Side-chain swaps in a minibinder against a putative Se/S carrier protein-like domain-containing protein

The starting design was a 63-residue minibinder that laid two helices and an N-terminal loop against its target, a putative Se/S carrier protein-like domain-containing protein. All complexes were modelled, and every binding outcome was predicted from them rather than measured.

Target sequence, possibly one domain of the protein: MLLLTFNHSHDAMHAETVIDRHSIKGRLIPTPERISAQCGLTLKLPEADIETIQQLMQAESIQPSGYYGVDNSGTYTTLSES

Starting design: SNSDKYPSAEEIKESYKKWIRDANEEADEEGMSEAERQRTLRALRPIYLRLLREARAREAAAQ

In silico complex, binder last:
Amino acid sequence: MLLLTFNHSHDAMHAETVIDRHSIKGRLIPTPERISAQCGLTLKLPEADIETIQQLMQAESIQPSGYYGVDNSGTYTTLSES
Amino acid sequence: SNSDKYPSAEEIKESYKKWIRDANEEADEEGMSEAERQRTLRALRPIYLRLLREARAREAAAQ
């Protein structure tokens, strides 16, 4: 499972639109408190791989603030940060 | 003019309806407790209200 964070909520909304357009499973959730104390939106992608998503975000000129992996035990792993 | 740089108030309202539907669908599919579902919905509401307020202010300034 992949999570994308954003500095601005409108970028999160744009990213949601992009993944929907490409038929990629995903949804916006409130940003987990473990990642950031700020109220914000995070894109949750249960089946996507990071390389595919990074290429798509770059093509759409969307700059996530971070990419996180989450395993079945709920352990967060930072994959990339901007 | 850059009309697509920020979402409109109407787009934010439609997105919020989708976020509620998605949260409820996940709760049904994953067997999420009522408490967990309500926690998610309660966290989404202030985010939505802030976005809606900001969009309305942008639109008023553009009139």
């Amino acid at each position: 499972m992949l999570l994308l964070t954003f500095n601005h909520s409108h970028d999160a909304m744009h990213a949601e639109t992009v993944i929907d357009r490409h038929s990629i499973k995903g949804r916006l959730i409130p940003t987990p408190e473990r990642i950031s104390a700020q109220c914000g939106l995070t894109l949750k992608l249960p089946e996507a791989d990071i390389e595919t998503i990074q290429q798509l975000m770059q093509a759409e000129s969307i700059q996530p603030s971070g990419y996180y992996g989450v395993d079945n035990s709920g352990t967060y792993t930072t994959l990339s940060e901007s | 003019s850059n009309s697509d740089k920020y979402p409109s108030a109407e787009e934010i309202k439609e997105s919020y309806k989708k976020w509620i539907r998605d949260a409820n669908e996940e709760a049904d599919e994953e067997g999420m407790s009522e408490a967990e579902r309500q926690r998610t919905l309660r966290a989404l509401r202030p985010i939505y209200l802030r976005l809606l307020r900001e969009a309305r202010a942008r639109e008023a300034a553009a009139q």

In the binder's loop, Tyr6 and Pro7 rested against target His10, while Pro7 and nearby Ile12 met target Met13. From the first helix, Trp19 lay against target Met13, Leu28 and Leu41 and hydrogen-bonded to target Glu16, which also formed a salt bridge with binder Lys18 and sat near the like charge of binder Asp22. Binder Asp22 and Glu26 touched target Arg27, and Glu26 paired with target Lys44. From the second helix, Thr40, Ala43 and Leu44 gathered around target Pro30, Ile47 met target Gly40 and Leu41, and Leu51 reached target Ser9.

Round 1. Tryptophan in place of Leu44 was predicted to improve binding. On the second helix, leucine had reached only target Pro30, whereas the indole spread across target Leu28, Ile29, Pro30 and Leu41. Fuller coverage of this nonpolar patch probably outweighed the contacts lost by binder Trp19, Thr40 and Ile47. The swap was carried forward into the best design so far.

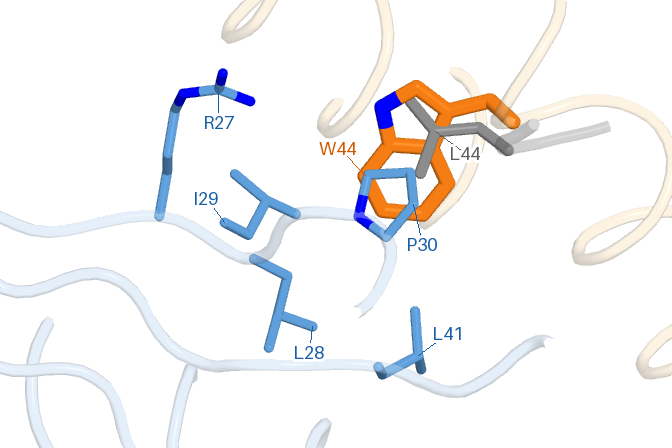
Tryptophan in place of Leu44 beside target Arg27, Leu28, Ile29, Pro30 and Leu41, with the old side chain gray, the new one orange and target residues blue. These views use one predicted model apiece and draw its polar contacts as dashes; the text follows the consensus of the predictions, so the two can differ.

Round 2. Tyrosine in place of Trp19 gave a poorer predicted binder than the best design so far and was dropped. The smaller ring on the first helix still met target Leu28, but lost target Met13 and the hydrogen bond to target Glu16. Tryptophan apparently combined nonpolar packing with hydrogen bonding more effectively here.

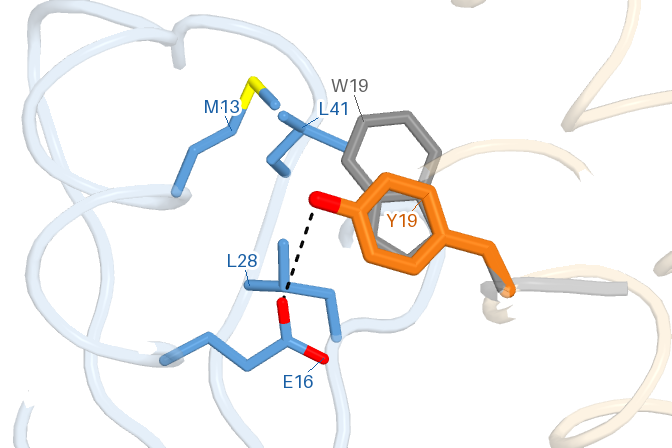
Tyrosine in place of Trp19, with target Met13, Glu16, Leu28 and Leu41.

Round 3. With glutamine in place of Ser15, predicted binding was much weaker, and serine was retained. This first-helix serine had only grazed target Met13. Glutamine hydrogen-bonded to target Glu16, while binder Pro7 lost target His10. These contacts did not explain so large a decline.

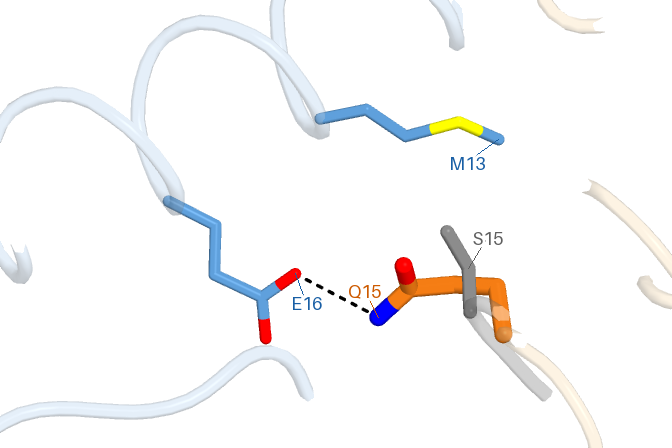
Glutamine in place of Ser15, with target Met13 and Glu16.

Round 4. Serine in place of Ala9 left predicted binding about the same and was not kept. Neither side chain at this first-helix position made lasting contact with the target.

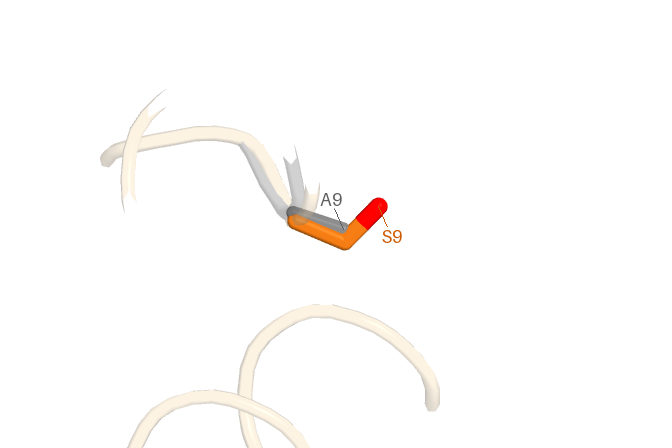
Serine in place of Ala9, with no target residue near enough to be drawn.

Round 5. Glycine in place of Ser3, alanine in place of Ser15, valine in place of Ala23 and alanine in place of Ile47 were together computed to be strongly unfavorable and were discarded. Ile47 had spanned target Pro30, Cys39 and Leu41, but alanine reached only Pro30. The other swapped positions had little or no contact before or after. The binder shifted, its Tyr6 and Ile12 lost their packing, and its Arg50 lost a hydrogen bond to the backbone of target Cys39. Reduced bulk at position 47 may have contributed, but was not tested alone.

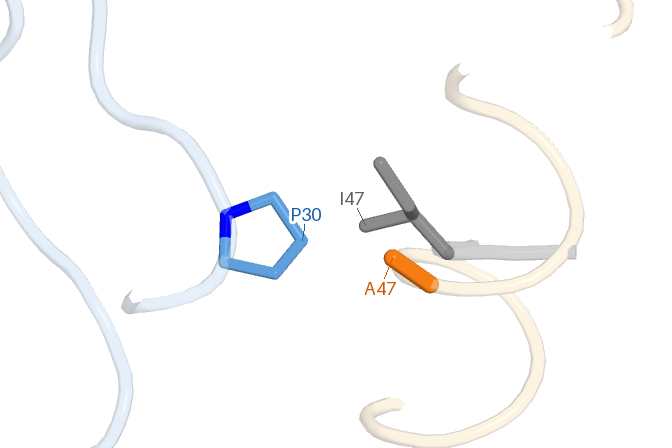
Alanine in place of Ile47 near target Pro30, with the old binder laid onto the new pose.

Round 6. Arginine in place of Glu14, methionine in place of both Ser15 and Glu26, and valine in place of Leu51 made little difference to predicted binding and were not adopted. Binder Met26 lay along target Arg27 and Ile29, giving up the glutamate's salt bridges to target Arg27 and Lys44. Binder Glu29 and Glu30 took over those pairings, which may have compensated. Binder Met15 and Val51 met target Met13, and binder Arg14 stayed clear of the interface.

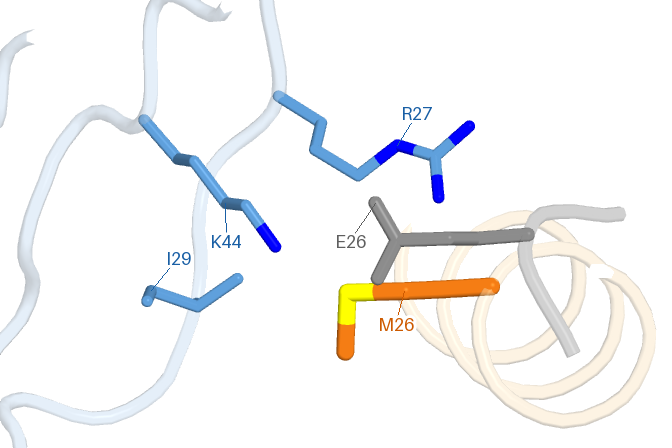
Methionine in place of Glu26, with target Arg27, Ile29 and Lys44.

Round 7. Leucine in place of Thr40 was computed to be roughly neutral, so the best design so far stood. The second-helix threonine had no persistent contact, whereas leucine reached target Pro30. Binder Glu25 and Glu29 replaced Glu26 in pairing with target Arg27, and binder Glu30 paired with target Lys44, all without evident net benefit.

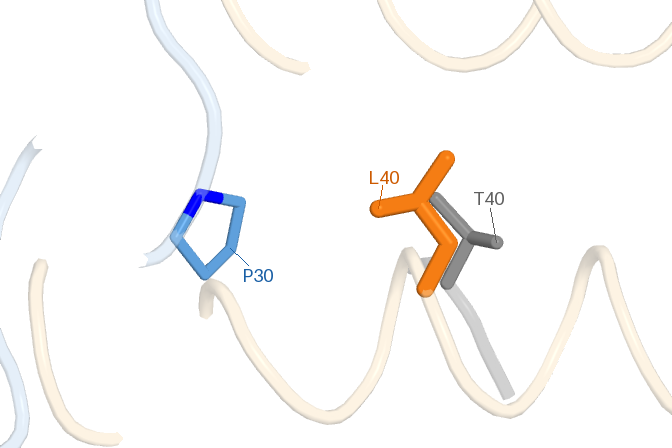
Leucine in place of Thr40, with target Pro30.

Round 8. Glutamate in place of Lys5, tyrosine in place of Trp19, phenylalanine in place of Asp22 and valine in place of Leu51 produced a much poorer predicted binder, which was set aside. Binder Tyr19 hydrogen-bonded to target Glu16 this time but again missed target Met13, suggesting that its shortcoming lay partly in packing. Binder Phe22 rested on target Arg27, which lost its salt bridge to binder Glu26. Binder Val51 only brushed target Ser9, and position 5 lost its faint contact with target His10.

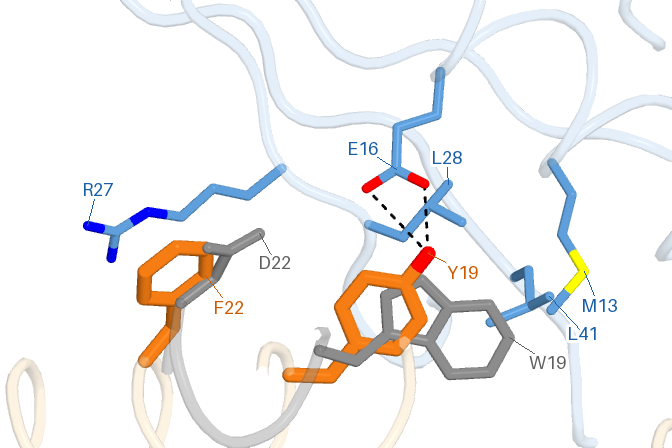
Tyrosine in place of Trp19 and phenylalanine in place of Asp22, with target Met13, Glu16, Arg27, Leu28 and Leu41.

Round 9. Aspartate in place of both Lys5 and Glu26, leucine in place of Pro7 and arginine in place of Lys18 were predicted to impair binding greatly and were not kept. Both swapped loop positions lost touch with target His10. Binder Arg18 preserved the salt bridge to target Glu16 without the lysine's packing, and the shorter Asp26 paired with target Arg27 but no longer with Lys44. Several small losses may have added up.

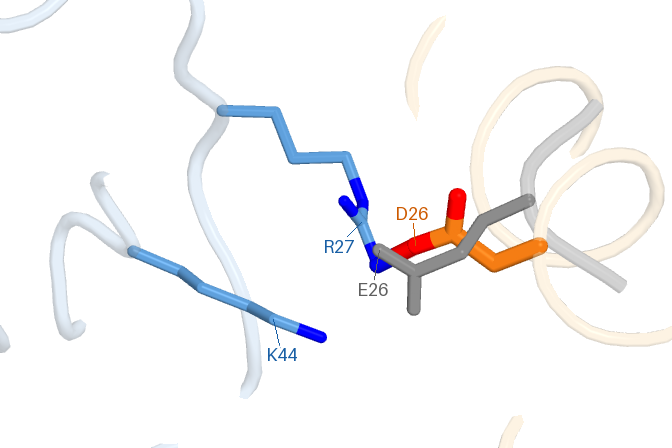
Aspartate in place of Glu26, with target Arg27 and Lys44.

Round 10. With methionine in place of Tyr6, tyrosine in place of Ile12, glutamine in place of Trp44 and glutamate in place of Arg50, predicted binding was far weaker, and the set was dropped. The binder could not be placed reliably, so its new contacts were unknown. All the replaced residues had touched the target. Removing the indole from the nonpolar patch around target Pro30 was one plausible cause.

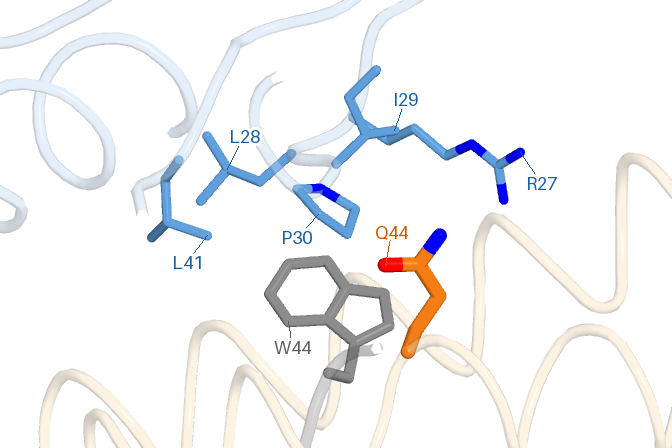
Glutamine in place of Trp44, with target Arg27, Leu28, Ile29, Pro30 and Leu41.

Round 11. Arginine in place of Lys5, glutamate in place of Tyr6, aspartate in place of Glu26 and tyrosine in place of Leu51 were computed to be highly unfavorable and were discarded. Binder Arg5 and Glu6 both engaged target His10, and binder Tyr51 added target Leu41 to its contact with Ser9. However, binder Asp26 again fell short of target Lys44, binder Ile12 left target Met13, and binder Trp19 lost its hydrogen bond to target Glu16. These losses may have outweighed the gains.

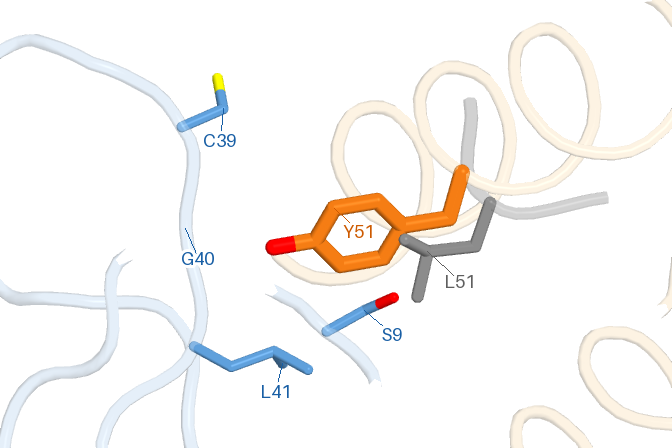
Tyrosine in place of Leu51, with target Ser9, Cys39, Gly40 and Leu41.

Round 12. Methionine in place of both Ser15 and Glu26, alanine in place of Arg39 and leucine in place of Thr40 left predicted binding essentially unchanged and were not carried forward. Binder Met15 met target Met13, binder Leu40 met target Pro30, and binder position 39 remained out of contact. Binder Met26 stretched along target Arg27, Ile29 and Lys44. As in round 6, neighboring binder glutamates paired with Arg27, perhaps offsetting the lost charge.

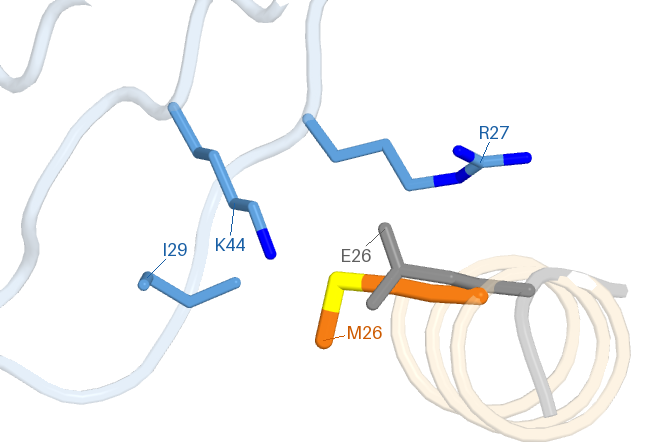
Methionine in place of Glu26, with target Arg27, Ile29 and Lys44.

Round 13. Serine in place of Lys18 was predicted to impair binding, and lysine stayed. From the first helix, lysine had both lain against target Glu16 and paired with its charge, while the short, neutral serine did neither. That loss probably explained the decline, despite a new contact between binder Pro46 and target Cys39.

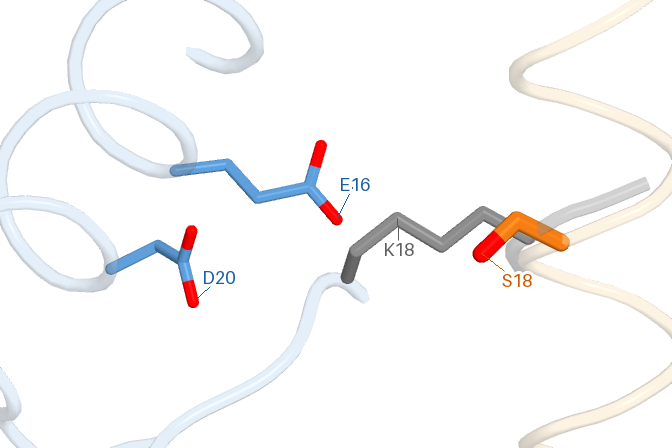
Serine in place of Lys18, with target Glu16 and Asp20.

Round 14. Alanine in place of Pro46 gave a comparable predicted binder and was not adopted. The second-helix proline had made no lasting contact, and alanine only skimmed target Cys39. Alanine generally suits a helix better, but no advantage emerged here.

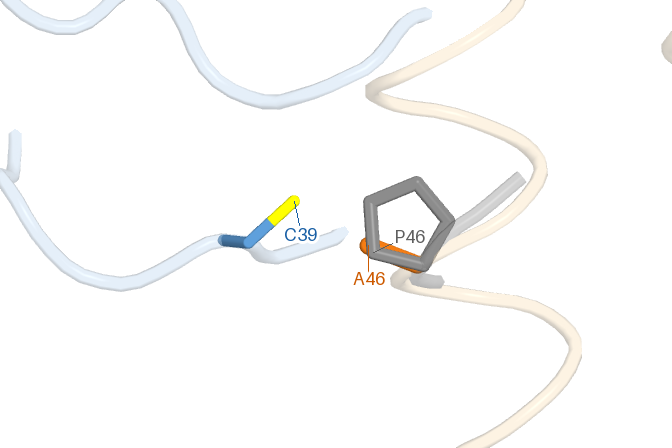
Alanine in place of Pro46, with target Cys39.

Round 15. Arginine in place of Asp22, leucine in place of Ala23 and valine in place of both Trp44 and Ile47 made predicted binding much weaker and were dropped. In a shifted pose, binder Arg22 formed salt bridges with target Glu16 and Asp20, and binder Leu23 met target Arg27. However, binder Val44 lost target Leu28 and Ile29, Val47 retained only target Leu41, and binder Lys18 no longer paired with Glu16. The new contacts apparently could not make up for these losses.

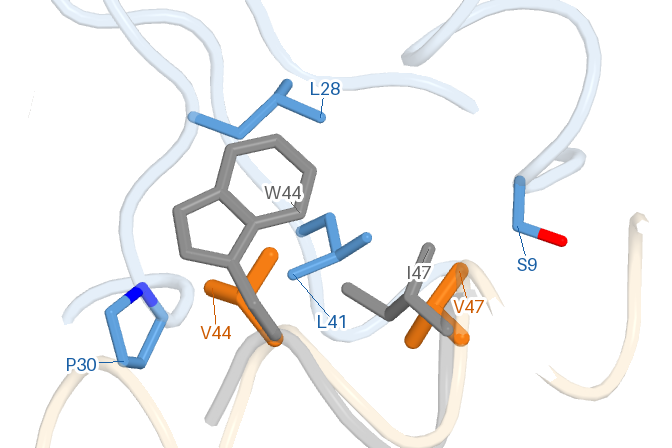
Valine in place of Trp44 and Ile47 near target Ser9, Leu28, Pro30 and Leu41, with the old binder laid onto the new pose.

Round 16. Glutamate in place of Ile47 was computed to be about neutral and was not kept. It gave up target Pro30 and Cys39, but still lay against target Leu41 and hydrogen-bonded to the backbone of target Gly40. That bond, with added packing of binder Trp19 and Leu51 against Leu41, may have balanced the losses, which included the hydrogen bond from binder Arg50.

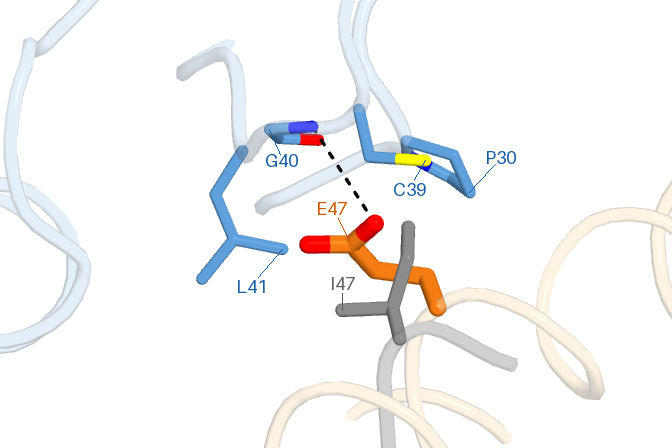
Glutamate in place of Ile47, with target Pro30, Cys39, Gly40 and Leu41.

Round 17. Histidine in place of both Tyr6 and Asn24, leucine in place of Thr40 and alanine in place of Pro46 yielded a better predicted binder, which became the best design so far. Binder His6 kept the loop's packing against target His10 and added a hydrogen bond to it. Binder Leu40 reached target Pro30, and binder Glu25 and Glu29 paired with target Arg27, while positions 24 and 46 stayed off the interface. Since Leu40 and Ala46 had each been neutral alone, His6 was a plausible contributor, but its effect could not be separated from that of His24 or the combination.

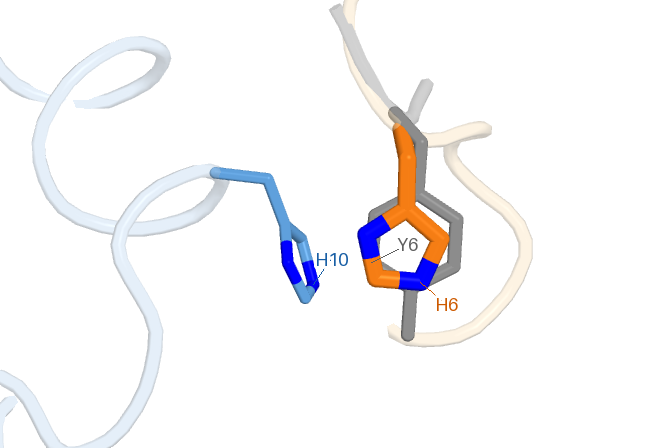
Histidine in place of Tyr6, with target His10.

Round 18. Asparagine in place of Asp4 had little effect on predicted binding and was not retained. The loop aspartate had no persistent contact, and asparagine only grazed target His10, which lost its packing against binder Pro7.

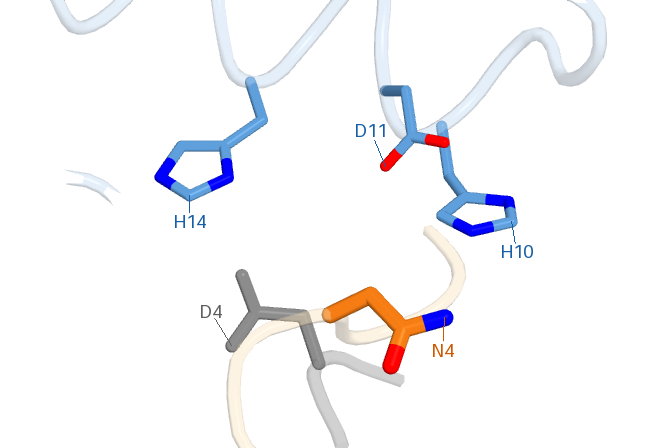
Asparagine in place of Asp4, with target His10, Asp11 and His14.

The best design overall came from round 17 and differed from the start by His6, His24, Leu40, Trp44 and Ala46. It was a far better predicted binder than the starting design, and its interface was modelled with confidence.

Final design: SNSDKHPSAEEIKESYKKWIRDAHEEADEEGMSEAERQRLLRAWRAIYLRLLREARAREAAAQ

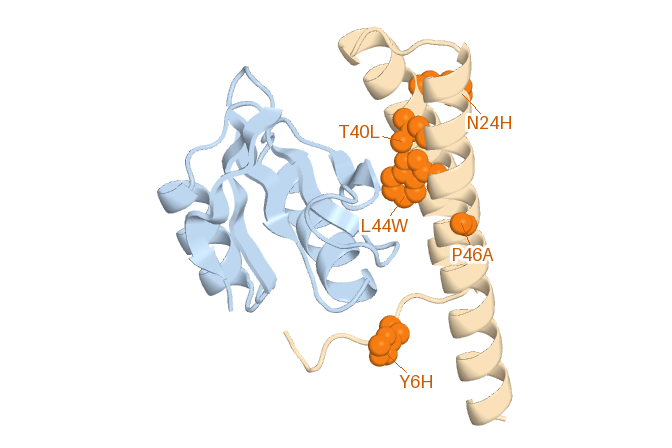
The whole final complex, with the target pale blue, the binder pale orange and side chains that differ from the start as orange spheres.

The predictions favored large aromatic side chains on the target's nonpolar surface: binder Trp44 across target Leu28, Ile29, Pro30 and Leu41, and binder Trp19 against target Met13 and Leu28 with a hydrogen bond to Glu16. They also favored a long, positive side chain at binder position 18, facing target Glu16. Single swaps supported each of these preferences. Less direct evidence favored binder glutamates among positions 25, 26, 29 and 30 facing target Arg27 and Lys44, and a loop with His6 and Pro7 against target His10. Binder position 47 accepted isoleucine or glutamate, both of which reached target Leu41. The swaps to avoid, as predicted, were tyrosine at binder position 19, serine at 18 and glutamine at 15. Glutamine or valine at 44, alanine or valine at 47 and aspartate at 26 appeared only in much poorer predicted binders, though always alongside other swaps.